Designing a minibinder against the bacterial general stress protein CsbD

Target, CsbD: MDWNSAQANWQQFRCEVHANWRRLTCGHLDAIAGRRACLANKIEEAYGVTGDVAEQQIKSFEARNQHPRPVSFR

Starting binder, 89 residues: SEAEEEAERIFGELFRRSMKRAFKLINEYLAKGKVTEEEKKELILRIEKRFDALYEKKVKPHPEKIEEIVDELEPEMRKIRLDVIRSIQ

Backbone model:
């Protein structure tokens, strides 16, 4: 998972984030703009979870998206 | 709750599949000069917002029933993306 590439191609990449975290709004996705730290903050806000839980979720997402599989990955 | 998490997972799958189809069609229109890059951004956002609204209306009140309504959701999502994309033609 390459977050520099995610920033450069956010229009495309944001749909994967949106699909994985259904509680994030389009406004949250705009604010994130492919920035990993901002994604973590928005997960904490939207899900009411700690930074450690948000980090774990992001690491799982990264693992799934470093070796891309069909949509059935999740 | 478990029901909410499962409903979010199942809808997320539908969302991902439908957005891929939306991107494919929009990119075909872009290549033909029927859509600009700015219009592509707007169409994607409109579709995403309509899908979020659909989730809030049909799924969120009774997330445990998502498997009962999946057959209704998929055609509605198809109609949404087609309606939005065709609105600029």
């Amino acid at each position: 998972m390459d977050w520099n590439s995610a920033q450069a191609n956010w229009q495309q990449f944001r749909c994967e984030v949106h699909a994985n975290w259904r509680r994030l709004t389009c406004g949250h996705l705009d604010a994130i703009a492919g920035r990993r730290a901002c994604l973590a903050n928005k997960i904490e806000e939207a899900y009411g979870v700690t930074g450690d839980v948000a980090e774990q979720q992001i690491k799982s997402f990264e693992a799934r998206n470093q070796h891309p599989r069909p949509v059935s990955f999740r | 709750s478990e029901a909410e998490e499962e409903a979010e997972r199942i809808f997320g799958e539908l969302f991902r599949r439908s957005m891929k189809r939306a991107f494919k069609l929009i990119n075909e229109y872009l290549a033909k000069g029927k859509v600009t890059e700015e219009e592509k951004k707007e169409l994607i956002l409109r579709i995403e917002k309509r899908f979020d609204a659909l989730y809030e209306k049909k799924v969120k009140p009774h997330p445990e029933k998502i498997e009962e309504i999946v057959d209704e959701l998929e055609p509605e999502m198809r109609k949404i993306r087609l309606d939005v994309i065709r609105s600029i033609q």

The target site runs along Q11, Q12, R14, C15, E16, H18 and A19 in a helix, through the loop residues R22 and R23, to the helical residues C26, L29 and Y47. The binder faces it with its first two helices. All structures and binding outcomes here come from computation, and none is measured. Each trial alters the best design so far, called the template, and every change is in the binder.

What does F23H do in helix 1, where the phenylalanine rests against target Q12 and C15?

Result: Predicted affinity is lower. Histidine keeps the Q12 contact but loses C15, suggesting that a smaller, more polar ring covers this patch less well.

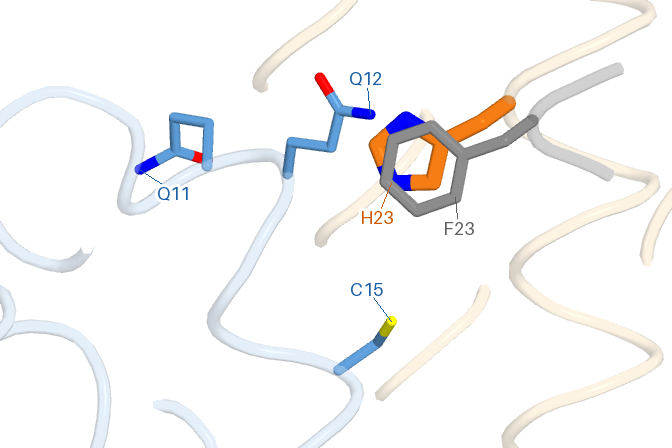
F23H beside target Q11, Q12 and C15, with the old side chain gray, the new one orange and target residues blue. Throughout, dashed lines are the polar contacts of just the one model drawn; some don't hold up in repeat predictions, and the text doesn't count them.

How do R9K and F15V fare together? Both are in helix 1, where R9 grazes target R74 and F15 lies across target H18, A19 and R22.

Result: The calculation disfavors the pair. K9 has no lasting contact, V15 reaches only A19, and binder R16 loses its contact with A19. Removing the broad ring is the likelier cause, though the changes are not separated.

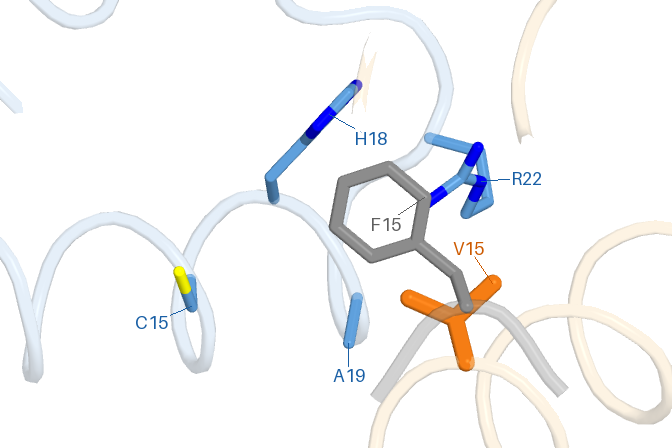
F15V with target C15, H18, A19 and R22.

What about F23N, which replaces the ring on target Q12 and C15 with a short amide?

Result: Predicted affinity falls sharply. Asparagine only brushes C15. Like the histidine trial, this points to a need for a large nonpolar surface here.

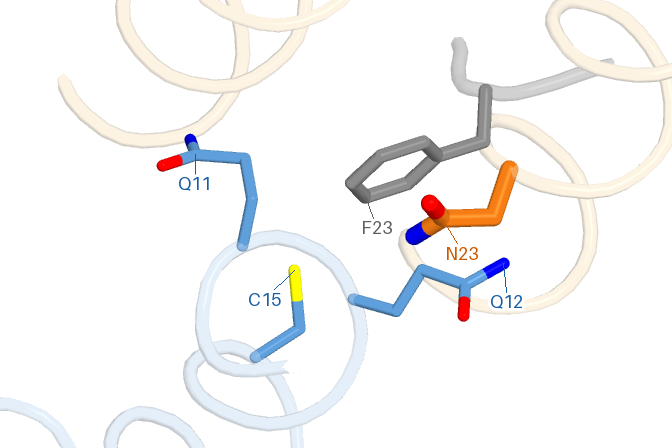
F23N with target Q11, Q12 and C15.

In helix 2, D52 hydrogen-bonds to target H18 and forms a salt bridge with target R22. What follows from D52F?

Result: The change is strongly disfavored, and the calculation cannot place the binder reliably. Phenylalanine can supply neither polar interaction, which probably explains the loss.

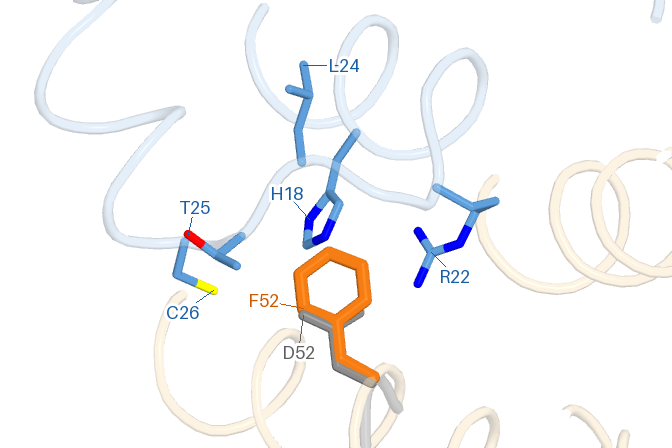
D52F laid onto the template's pose, with target H18, R22, L24, T25 and C26.

How does F15Q affect the spot where the binder's ring covers target H18, A19 and R22?

Result: Computed affinity is lower. Glutamine hydrogen-bonds to H18 and R22, and the pose shifts. Binder E8 moves its salt bridge from target R23 to R22, binder K24 and Y55 meet target F73 and R22 respectively, and binder R16 leaves A19. The new contacts apparently do not make up for the ring's packing.

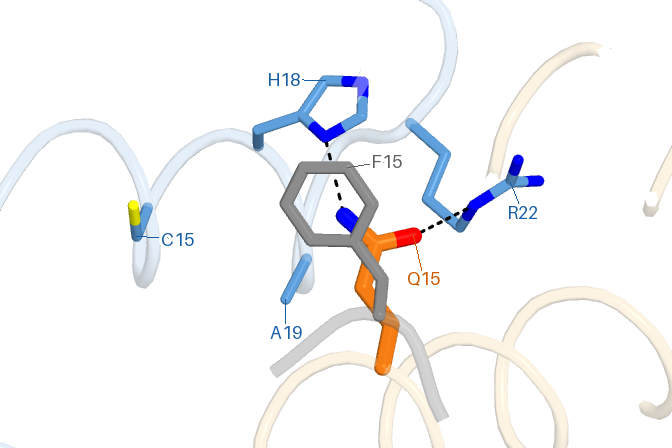
F15Q with target C15, H18, A19 and R22.

What happens when F11Y adds a hydroxyl to the helix 1 ring that leans on target R22?

Result: Predicted affinity is about the same, and the template keeps F11. Tyrosine makes the same contact, so the hydroxyl seems to add little.

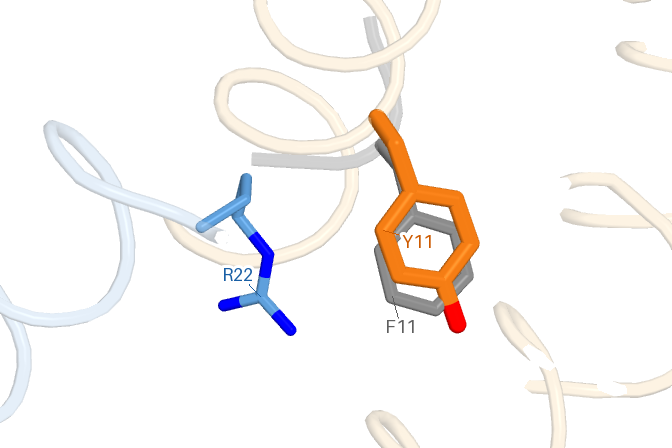
F11Y with target R22.

What comes of combining F15D and K41S? F15 spans target H18, A19 and R22, while K41 in helix 2 touches target Q11.

Result: Predicted affinity is much lower, and no dependable pose emerges. A short, charged residue in place of F15 plausibly costs packing, as the other replacements do, but K41S may share the blame.

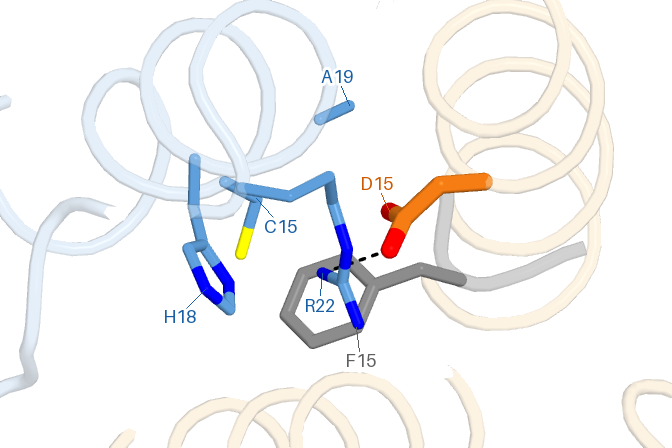
F15D with target C15, H18, A19 and R22.

E48 in helix 2 forms a salt bridge with target R14 and touches target C15. What does E48P do?

Result: The calculation finds little difference, and E48 stays. Proline only skims target H18, and binder K41 loses target Q11. These contacts do not explain the tolerance, particularly as proline tends to disrupt helices.

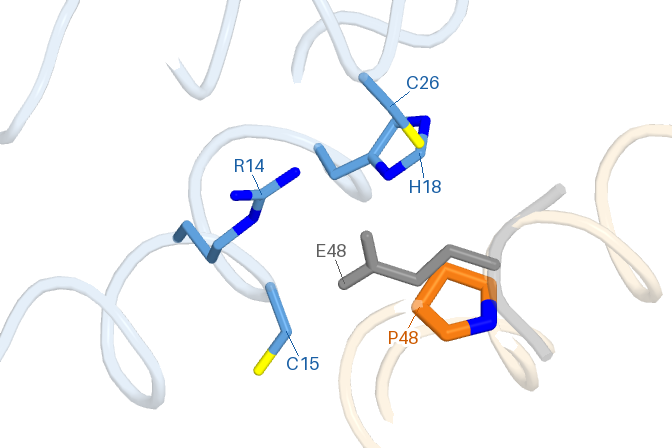
E48P with target R14, C15, H18 and C26.

How does the template respond to R16E with I44V? Binder R16, in helix 1, lies against target E16, A19 and V71, with a salt bridge to E16 and a hydrogen bond to the V71 backbone. I44, in helix 2, lightly touches target Q11 and C15.

Result: The pair is heavily disfavored by the calculation. V44 keeps the same faint contacts, while the new glutamate sits close to target E16. Repulsion between them is a likely contributor.

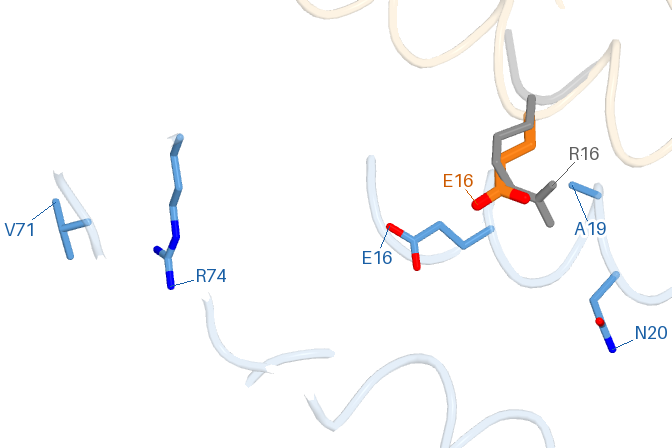
R16E with target E16, A19, N20, V71 and R74.

And R16E alone, replacing the same arginine on target E16, A19 and V71?

Result: Predicted affinity is lower, though less so than with the pair. The glutamate hardly reaches target E16 and A19, so lost packing and an unsuitable charge probably both count. The comparison suggests that I44V adds to the earlier loss.

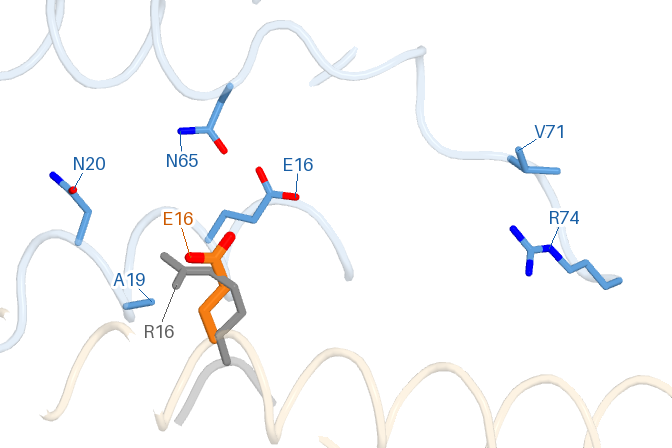
R16E with target E16, A19, N20, N65, V71 and R74.

What if R16L puts a nonpolar side chain where arginine pairs with target E16 and touches A19 and V71?

Result: The calculation favors it, and L16 enters the template. Leucine gives up the salt bridge and the V71 contacts but settles against target C15, E16 and A19. Compact nonpolar packing near the cysteine and alanine appears to be worth more than the charge pair.

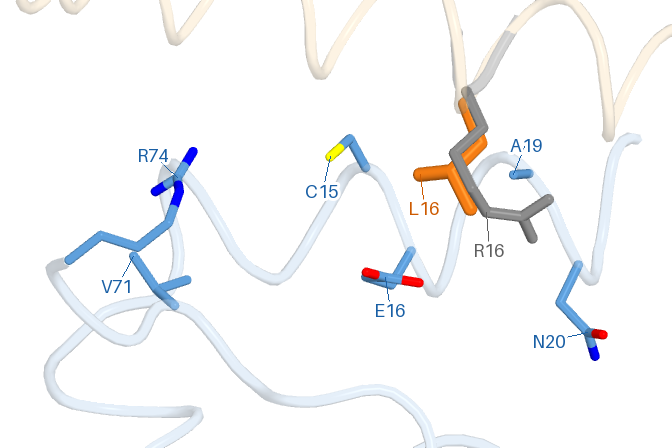
R16L with target C15, E16, A19, N20, V71 and R74.

With leucine now on target C15, E16 and A19, what does L16K bring?

Result: Modelled affinity drops steeply. Lysine restores a salt bridge to target E16 but loses C15 and A19, supporting the idea that packing matters more here than complementary charge.

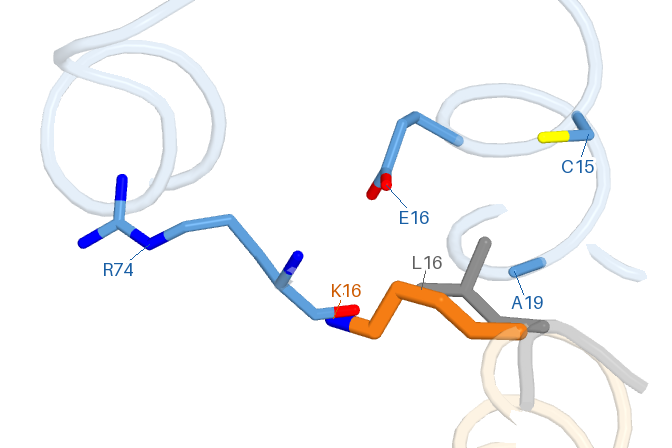
L16K with target C15, E16, A19 and R74.

How does the uncharged amide of L16N compare with leucine on those same three target residues?

Result: It is strongly disfavored by the calculation, and the pose becomes uncertain. Asparagine is near leucine in size, so its polarity is probably the problem.

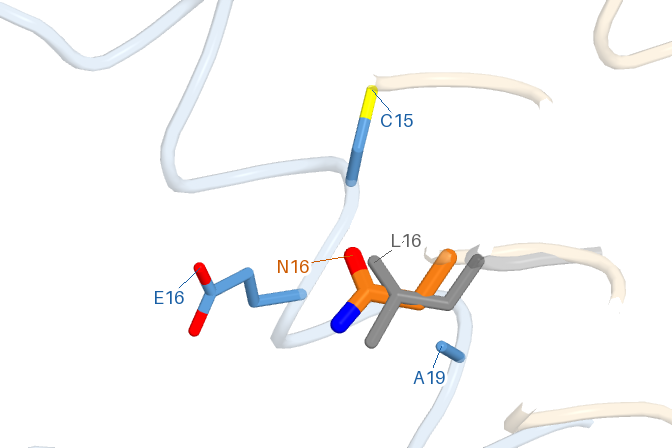
L16N with target C15, E16 and A19.

What does E48Q do, taking the charge off the binder's salt-bridge partner for target R14?

Result: Predicted affinity is far lower. Glutamine hydrogen-bonds to R14 and touches target C15. Lost charge cannot be the whole explanation, because proline is tolerated here in the earlier template, and the contacts leave the difference unresolved.

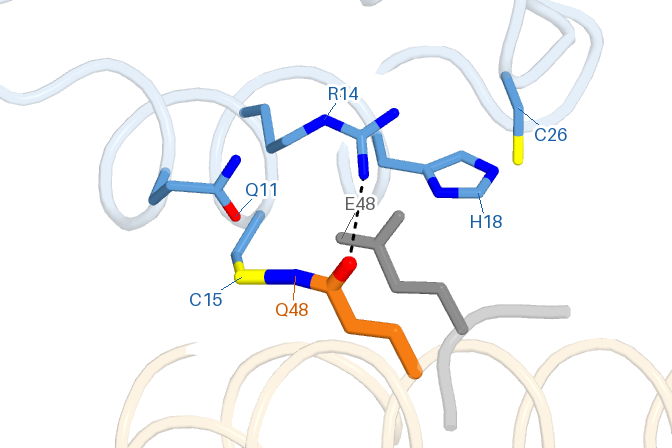
E48Q with target Q11, R14, C15, H18 and C26.

What about E4R together with F11Y? In helix 1, E4 has no stable contact with the target, and F11 rests on target R22.

Result: Predicted affinity is higher, and both changes join the template. R4 lies against target R23 despite their like charges, Y11 stays on R22, and binder E48 gains a hydrogen bond to target H18 and packing with H18 and C26. F11Y alone is neutral in the earlier template, which hints at a role for R4, but this trial does not isolate it.

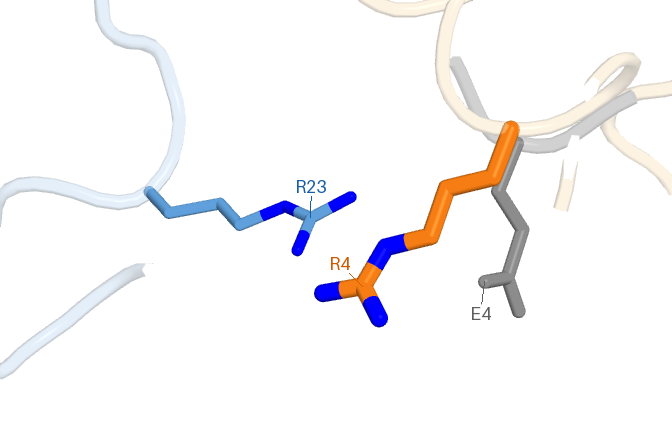
E4R with target R23.

What is the effect of K41Y, where the helix 2 lysine touches target Q11?

Result: The change is favored by the calculation and is kept. Tyrosine lies against both Q11 and Q12, although binder F23 loses target C15. The flat ring probably covers the two glutamines better than a flexible lysine can.

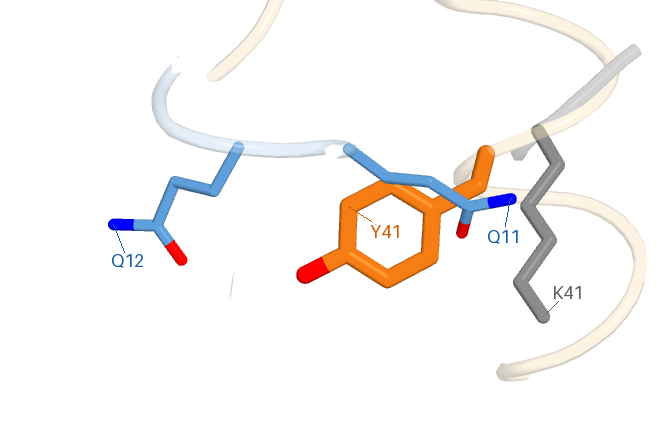
K41Y with target Q11 and Q12.

The best design overall carries E4R, F11Y, R16L and K41Y. Its predicted affinity is far higher than that of the starting binder, and its interface is modelled with confidence.

Final binder: SEAREEAERIYGELFLRSMKRAFKLINEYLAKGKVTEEEKYELILRIEKRFDALYEKKVKPHPEKIEEIVDELEPEMRKIRLDVIRSIQ

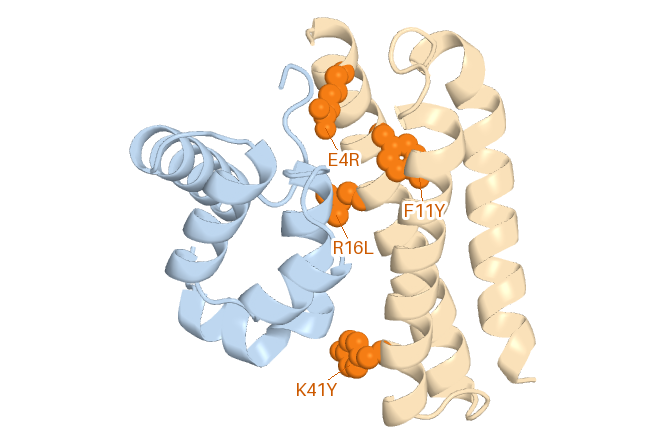
The final complex, with the target pale blue, the binder pale orange and the side chains changed from the start as orange spheres.

The predictions favor a binder with a nonpolar center over target C15, H18 and A19, supplied by an aromatic F15, an aliphatic L16 and the untested M19. Further rings flank it, with binder F23 and Y41 at the Q11 and Q12 end of the site, and either phenylalanine or tyrosine at position 11 against target R22.

Around that center, the favored design keeps acidic side chains facing the target's arginines: D52 with R22, E48 with R14, and the untested E8 with R23. D52 and E48 also hydrogen-bond to target H18, though the evidence on position 48 is mixed. Binder K20 pairs with target E16, and R4 is favored in company with Y11. The predictions argue against smaller or more polar residues at binder positions 15 and 23, charged or polar ones at 16, glutamine at 48 and phenylalanine at 52. In the center of this site, a new hydrogen bond or salt bridge is not expected to repay lost nonpolar packing.